Scientist: The target is a peptidase A2 domain-containing protein from Candidatus Andersenbacteria: MEFSYAKNLGIGRTIRYDPLIFITLVEKQEVDIYSLIDSGSPSNLFSMDYAEKAGIDLSSARKVEIHGINGKQHGYLKKVTMKFLGKRWQSEVVFCDRNEDHDLLGSQGFFQYFDVRFRYYERKFFISPAPSLYWENTKSGSTVE

The starting minibinder is: MSLKERVERTARRILKASPEELSQLVIENGVILSPRETRRAALSSSKALREYVVKVLRETYGV

The two are predicted to dock like this:
């Protein structure tokens, strides 16, 4: 599917262009999350508030450290049901405090299952599901749709 | 069609949009969504999220 880079605020209130999409967290409740596609992120990073809204129990989640430009913080790693482009899968997500930052789609949980082609010079990006071979390990119900 | 009529037509589409369509409508109309306010609306409800996007759309075009 073809997407255009979204307008966003840059440094000094300038306009910048970012690959932003809505993606759905699907547990006890569906929540649409405005997420930045970030090839530099090793994992999906979502606000912990989404776990509460979606009814996700983090008491059994593995605690992890997240290393970013702003130093270290702690998060909770969980596999959660996500929905995008007619696909439904168990996605790895690190739930953490995002403050003023966009939620992130990263390698583990998103690029693991989606091919993304970035063409910034024309302000476009393209997303398609990875080949079916790469989906076999994450869901027994991939053919439900 | 006047600017106001175009904006209100787009607003009606936003209120009924799937997540993929919502992404496209934000892009097509040059809407800039803050991460904090968008998250707050999404945490309230699907309807509140779309109402927030409509609010920003109207602000973007001064209607």
């Amino acid at each position: 599917m073809e997407f255009s880079y979204a307008k966003n605020l840059g440094i000094g209130r300038t306009i910048r262009y970012d690959p932003l999409i809505f993606i759905t967290l699907v547990e006890k409740q569906e929540v649409d999350i405005y997420s930045l596609i970030d090839s530099g992120s090793p994992s999906n990073l979502f606000s912990m508030d989404y776990a509460e809204k979606a009814g996700i129990d983090l008491s059994s989640a593995r605690k992890v450290e997240i290393h970013g430009i702003n130093g270290k913080q702690h998060g909770y790693l969980k596999k959660v049901t996500m929905k995008f482009l007619g696909k439904r899968w168990q996605s790895e997500v690190v739930f953490c405090d995002r403050n003023e930052d966009h939620d992130l789609l990263g390698s583990q949980g998103f690029f693991q299952y989606f091919d993304v082609r970035f063409r910034y010079y024309e302000r476009k990006f393209f997303i398609s599901p990875a080949p079916s071979l790469y989906w076999e390990n994450t869901k027994s119900g991939s053919t439900v749709e | 069609m006047s600017l106001k009529e175009r904006v209100e037509r787009t607003a009606r589409r936003i209120l009924k949009a799937s997540p993929e369509e919502l992404s496209q409508l934000v892009i097509e109309n040059g809407v800039i969504l803050s991460p904090r306010e968008t998250r707050r609306a999404a945490l309230s409800s699907s309807k509140a999220l779309r109402e927030y996007v409509v609010k920003v759309l109207r602000e973007t075009y001064g209607v």

Colleague: All structures and binding outcomes here are computed rather than measured.

Scientist: In the binder, loop residue Val31 grazes target Lys7, Arg36 in helix 3 salt-bridges target Glu100, and Leu49 in helix 4 rests on target Phe22. Do p.Val31Glu, p.Arg36His and p.Leu49Tyr together tighten or loosen the modelled complex?

Colleague: They loosen it greatly, leaving no reliable pose. Histidine probably cannot replace the salt bridge, and tyrosine may crowd target Phe22.

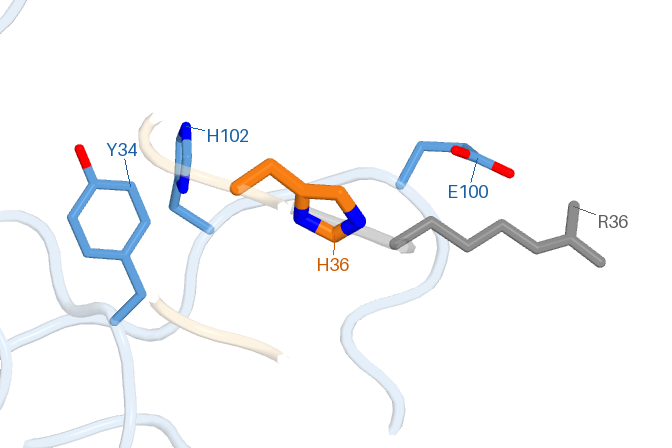
p.Arg36His overlaid on the earlier pose, with the old side chain gray, the new orange, and target Tyr34, Glu100 and His102 blue. In every panel, a dashed line is a polar contact in that particular model; only those that persist from model to model count as bonds in the text.

Scientist: Binder loop residue Leu33 touches target Phe22 and Tyr34. Binder Arg39, in helix 3, salt-bridges target Asp103 and hydrogen-bonds the backbone of target Asn99 and Asp101, while helix 4's Arg50 pairs with target Asp32. Is the p.Leu33Lys, p.Arg39Lys, p.Arg50Tyr variant stronger?

Colleague: No, it is predicted to be far weaker, with no dependable placement. Lysine keeps arginine's charge but probably cannot reproduce its hydrogen-bond network, though all three substitutions may contribute.

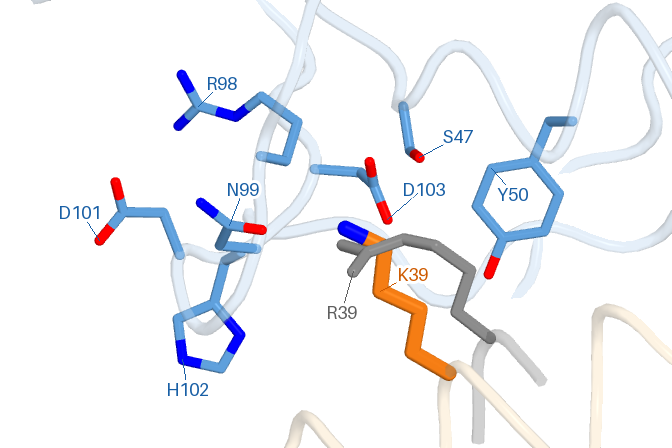
p.Arg39Lys with target Asn99, Asp101 and Asp103.

Scientist: Would you expect p.Arg39Tyr, p.Leu43Asp and p.Arg50Gln to destabilise the complex? Besides those two arginines, they replace a helix 3 leucine lying against target Asp49, Tyr50 and Lys53.

Colleague: Yes, severe destabilisation is predicted, and no clear pose emerges. Removing two positive charges and adding a negative one probably suits this acidic surface poorly.

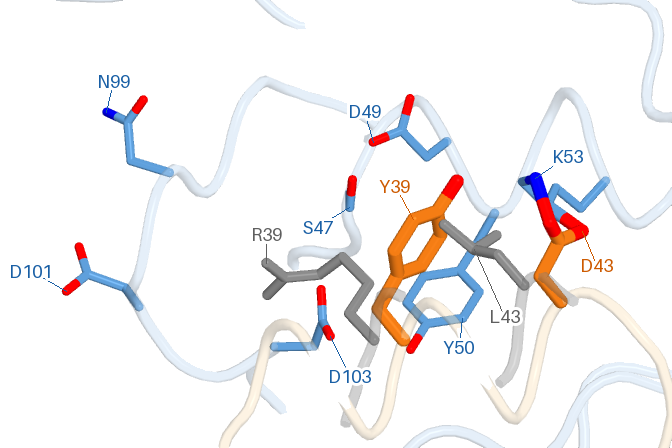
p.Arg39Tyr and p.Leu43Asp with target Asp49, Tyr50 and Asp103.

Scientist: Binder Pro19 in helix 2 touches target Phe22 and Asp32, helix 3's Pro35 meets target Glu100, Asp101 and His102, and helix 4's Ser46 grazes target Asp32. My budget only covers improved binders. Does p.Pro19Ala with p.Pro35Leu and p.Ser46Lys qualify?

Colleague: It qualifies; predicted binding goes up, making this the current lead. Ala19 keeps target Phe22, Leu35 keeps the proline's partners, and Lys46 salt-bridges target Glu30, though near the positive target Lys83. Lysine may suit that acidic patch, but no substitution can be credited alone.

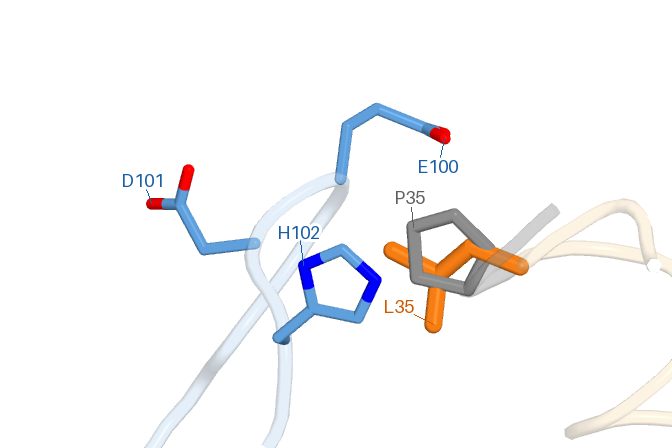
p.Pro35Leu with target Glu100, Asp101 and His102.

Scientist: Binder Glu20, in helix 2, hydrogen-bonds the backbone of target Leu85. Should I prioritize p.Glu20Ile, with p.Leu33Met at the target's aromatic pair and p.Arg50Asp at the bridge to target Asp32?

Colleague: No, predicted binding falls sharply. Met33 keeps both aromatic contacts and Ile20 adds target Phe3, but the hydrogen bond and salt bridge disappear. Asp50 may also repel target Asp32.

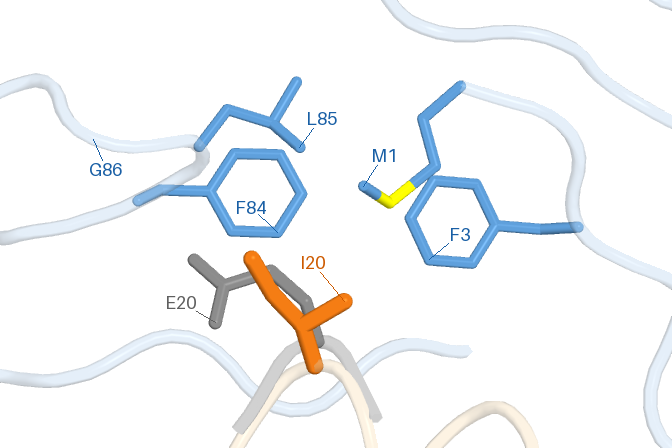
p.Glu20Ile with target Met1, Phe3, Phe84 and Leu85.

Scientist: The binder loop's Ile32 skims target Lys7 and Asn8, its Leu33 covers target Phe22 and Tyr34, and binder Leu35 meets the target's Glu100 loop. How do you rate p.Ile32Tyr, p.Leu33Arg and p.Leu35Thr?

Colleague: As a much worse binder in the model. Tyr32 contacts target Asn8, and Thr35 hydrogen-bonds target His102. Arg33 hydrogen-bonds target Tyr34 but leaves Phe22, suggesting that polar bonds do not repay lost hydrophobic contact.

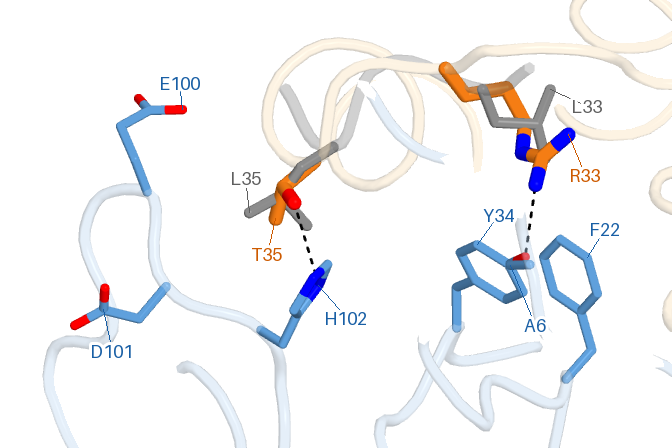
p.Leu35Thr and p.Leu33Arg with target Phe22, Tyr34 and His102.

Scientist: Do p.Leu33Phe, p.Arg39Leu and p.Leu43Asn tighten or loosen the complex? The old residues meet target Phe22, Asp103 and Tyr50, respectively.

Colleague: They loosen the modelled complex greatly, and its pose is uncertain. A likely factor is that leucine offers neither Arg39's charge nor its side-chain hydrogen bonds.

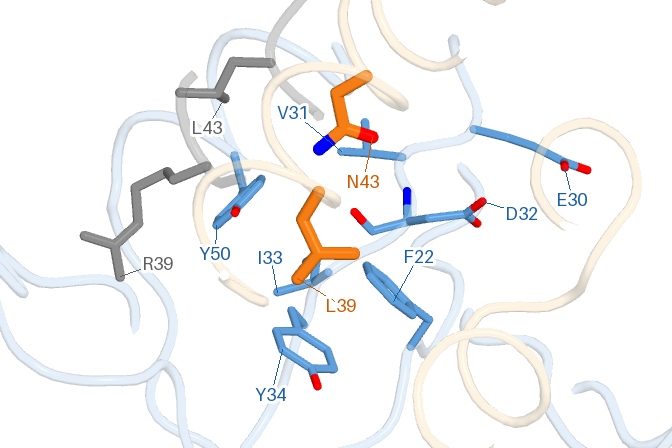
p.Arg39Leu and p.Leu43Asn overlaid on the earlier pose, with target Phe22, Asp32, Tyr34 and Tyr50.

Scientist: Binder Ser23 in helix 2 hydrogen-bonds target Phe22's backbone. In helix 3, Ala42 brushes target Asp32, and Leu43 contacts target Asp49 and Tyr50. Is the p.Ser23Thr, p.Ala42Glu, p.Leu43Phe variant stronger than the current lead?

Colleague: No, far weaker by prediction. Thr23 keeps serine's contacts, while Phe43 trades target Tyr50 for Lys53. Glu42 gains hydrogen bonds but sits near target Asp32 and Asp103, where repulsion may outweigh them.

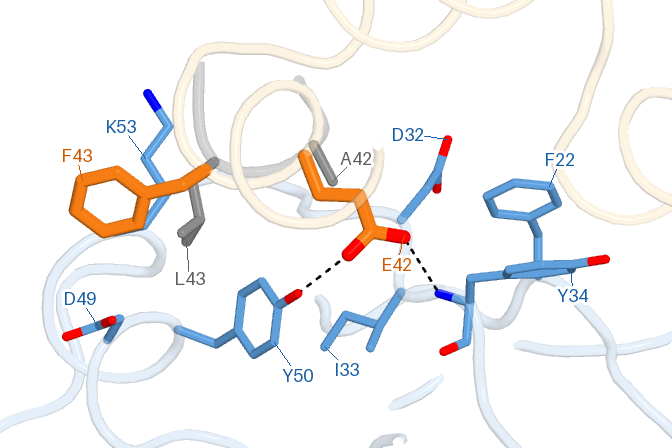
p.Ala42Glu and p.Leu43Phe with target Asp32, Tyr34, Tyr50 and Lys53.

Scientist: Would p.Glu20Leu, p.Gln24Val and p.Ile32Trp destabilise the complex? Helix 2's Glu20 and Gln24 hydrogen-bond the target backbone at Leu85 and Glu2, while binder Ile32 hardly reaches target Lys7.

Colleague: Yes, the computed complex is less stable. Trp32 lies against target Lys7, Leu9 and Ile15, but both backbone bonds go, probably costing more than the added packing returns.

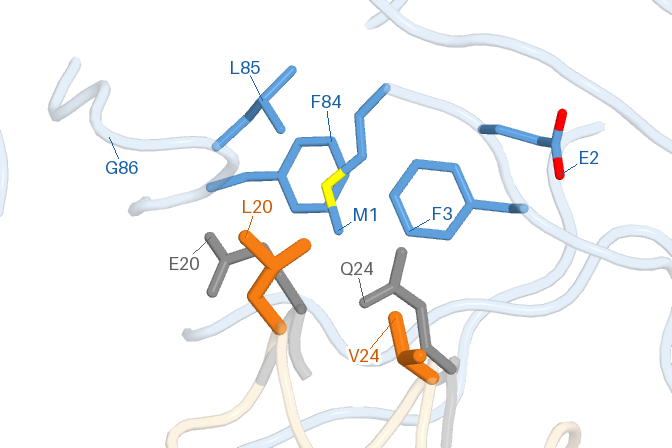
p.Glu20Leu and p.Gln24Val with target Glu2, Phe3 and Leu85.

Scientist: Binder Leu33 and Leu49 share target Phe22, and binder Arg39 pairs with target Asp103. Does p.Leu33Phe with p.Arg39Val and p.Leu49Lys earn a place in my budget?

Colleague: It doesn't; predicted binding drops steeply, without a trustworthy pose. Losing arginine's network and putting a charge beside target Phe22 are both plausible causes.

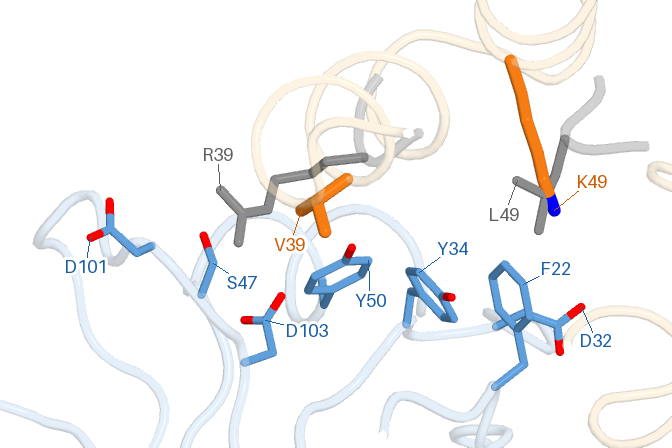
p.Arg39Val and p.Leu49Lys with target Phe22, Tyr50 and Asp103.

Scientist: Helix 2's Ala19 and Leu22 touch target Phe22, and helix 3's Ser44 bonds to target Lys53 through its own backbone. Should I prioritize p.Ala19Lys, p.Leu22Val and p.Ser44Asp?

Colleague: No, modelled binding falls a long way. Those contacts persist, and Lys19 even hydrogen-bonds target Thr24. Binder Ser23 loses target Ile21, but the contacts do not explain so large a drop.

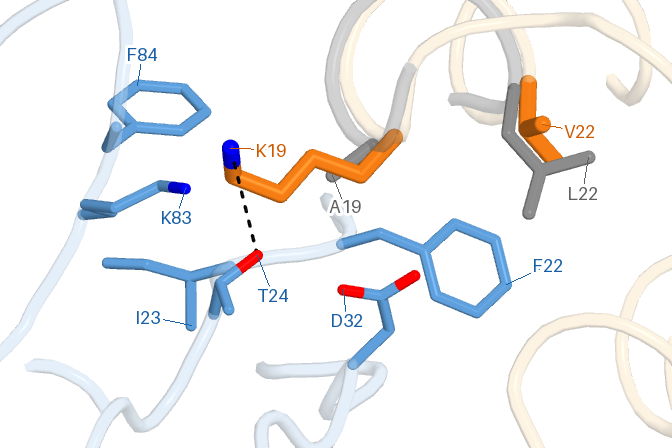
p.Ala19Lys and p.Leu22Val with target Phe22, Thr24 and Asp32.

Scientist: Evaluate p.Gln24Tyr, p.Ile32Ala and p.Leu35Phe. The old residues respectively bond to target Glu2, graze target Lys7 and lie along the target's Glu100 loop.

Colleague: A far worse predicted binder. Tyr24 makes no lasting contact, Ala32 remains marginal, and Phe35 loses target Asp101. Binder Glu20 and Ser23 also shed contacts, so helix 2 may sit less snugly.

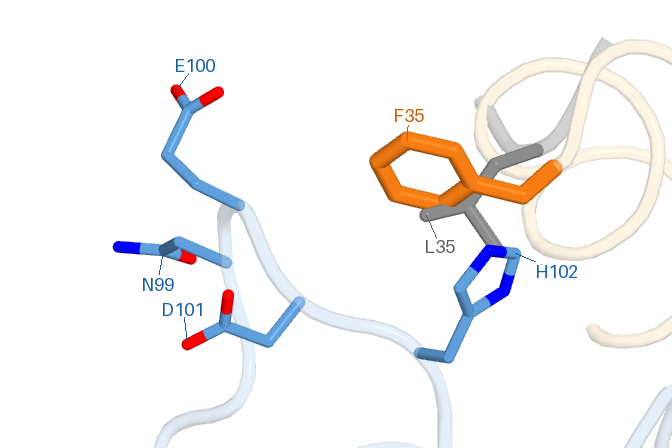
p.Leu35Phe with target Glu100, Asp101 and His102.

Scientist: Binder Leu35 meets target Glu100 and Asp101, binder Leu43 rests on target Tyr50, and binder Lys46 pairs with target Glu30. Do p.Leu35Glu, p.Leu43Arg and p.Lys46Leu tighten or loosen the complex?

Colleague: They loosen it greatly in the model, which finds no convincing pose. Glu35 may be repelled by the acidic loop, and Arg43 by target Lys53.

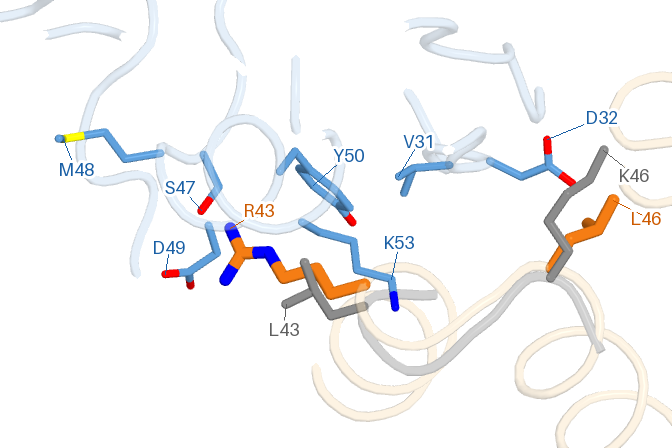
p.Leu43Arg and p.Lys46Leu overlaid on the earlier pose, with target Asp32, Asp49, Tyr50 and Lys53.

Scientist: Is the p.Glu20Asp, p.Ser23Asn, p.Leu35Ala variant stronger? The old residues hold the target backbone at Leu85 and Phe22 and touch its Glu100 loop.

Colleague: No, it is expected to be weaker. Asn23 keeps its hydrogen bond, but Ala35 retains only target His102. Asp20 and the unchanged binder Gln24 both lose their backbone bonds, which may explain the decline.

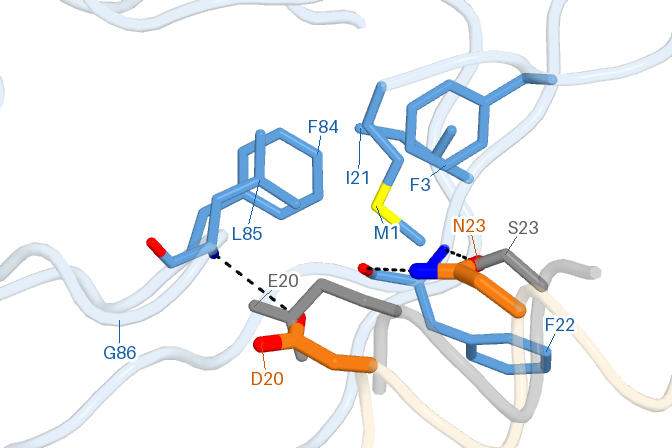
p.Glu20Asp and p.Ser23Asn with target Phe3, Phe22 and Leu85.

Scientist: Would p.Glu20Asp and p.Leu35Ala destabilise the complex if joined instead by p.Lys46Arg, at the bridge to target Glu30?

Colleague: No, predicted stability stays about the same, and the current lead stands. Arg46 bridges target Glu30 and Asp32, and Ala35 touches target Asp101 and His102. Binder Asp20 and Gln24 keep their backbone bonds here, perhaps why this combination is tolerated.

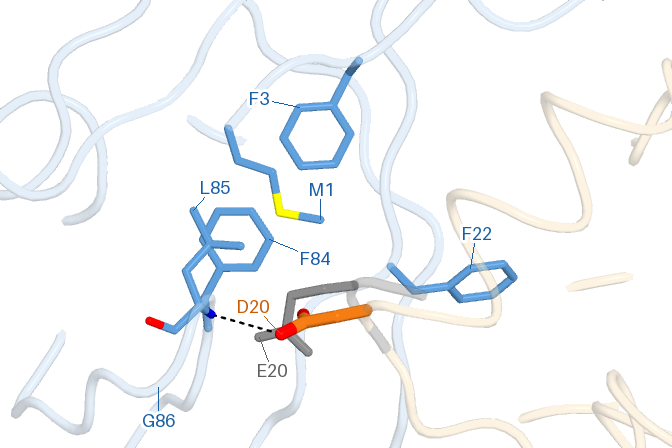
p.Glu20Asp with target Phe84, Leu85 and Gly86.

Scientist: Binder Leu22, Ser23 and Leu49 all engage target Phe22. Does p.Leu22Val with p.Ser23Met and p.Leu49Arg qualify for my budget?

Colleague: It doesn't; computed binding goes far down, with no settled pose. Methionine may be too bulky for serine's place, and arginine too polar for leucine's.

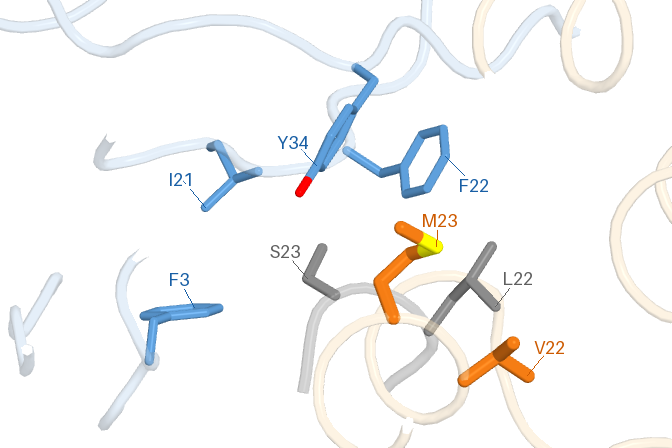
p.Ser23Met and p.Leu22Val with target Phe3, Ile21 and Phe22.

Scientist: Helix 2's Ile27 contacts target Ser4 and Ala6, binder Leu35 meets the target's Glu100 loop, and binder Ser44 bonds to target Lys53. Should I prioritize p.Ile27Gly, p.Leu35Pro and p.Ser44Gly?

Colleague: Yes, predicted binding rises, and this becomes the current lead. Gly27 only skims the target, while Pro35 and Gly44 preserve the existing contacts. Binder Ile32, Arg36 and Arg39 regain packing against target Asn8, Glu100 and Ser47, respectively. The binder may seat better, though similar gains accompany an unchanged outcome earlier, so the cause is unclear.

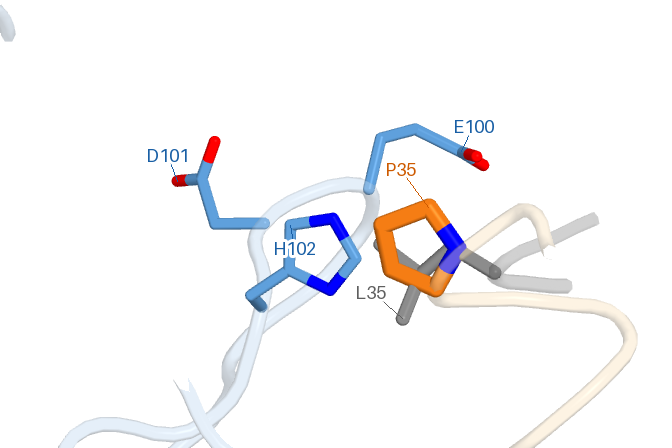
p.Leu35Pro with target Glu100, Asp101 and His102.

Scientist: Binder Ile32 now lies along target Lys7, Asn8 and Leu9, binder Leu43 meets target Asp49, Tyr50 and Lys53, and binder Lys46 bridges target Glu30 and Asp32. Evaluate p.Ile32Val, p.Leu43Val and p.Lys46Arg.

Colleague: About equivalent in the model, so the current lead stays. Val43 keeps leucine's partners, Val32 loses target Leu9, and Arg46 forms neither salt bridge, suggesting those bridges are dispensable here.

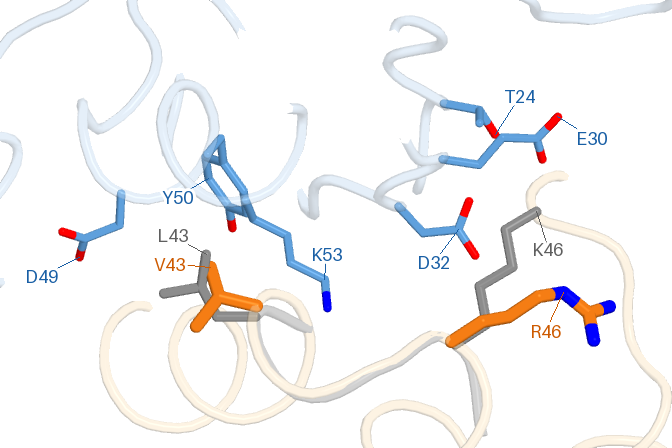
p.Leu43Val and p.Lys46Arg with target Glu30, Asp32, Tyr50 and Lys53.

Scientist: Which design is best overall?

Colleague: The one carrying p.Pro19Ala, p.Ile27Gly, p.Ser44Gly and p.Ser46Lys, with Pro35 restored. It is predicted to bind far better than the start: MSLKERVERTARRILKASAEELSQLVGENGVILSPRETRRAALGSKKALREYVVKVLRETYGV

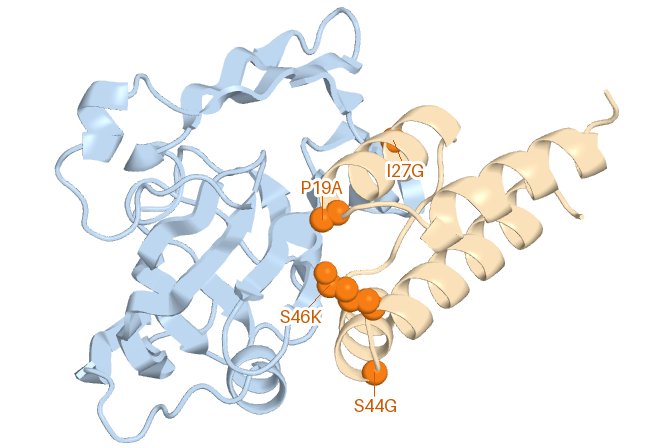
The final complex, with the target pale blue, the binder pale orange and side chains that differ from the start as orange spheres.

Scientist: What does this target want from a binder?

Colleague: Since substitutions come in groups, individual roles are inferred. The predictions favor aliphatic binder residues around target Phe22: Ala19, Leu22, Leu33 and Leu49. They favor polar side chains at binder positions 20, 23 and 24 that hydrogen-bond the target backbone, and binder Arg39 and Arg50 facing target Asp103 and Asp32. Binder position 43 accepts leucine or valine, 46 accepts lysine or arginine, and proline suits 35. They disfavor replacing those two arginines, adding charge around target Phe22, trading backbone hydrogen bonds for hydrophobic bulk, and placing acidic residues against the target's acidic patches.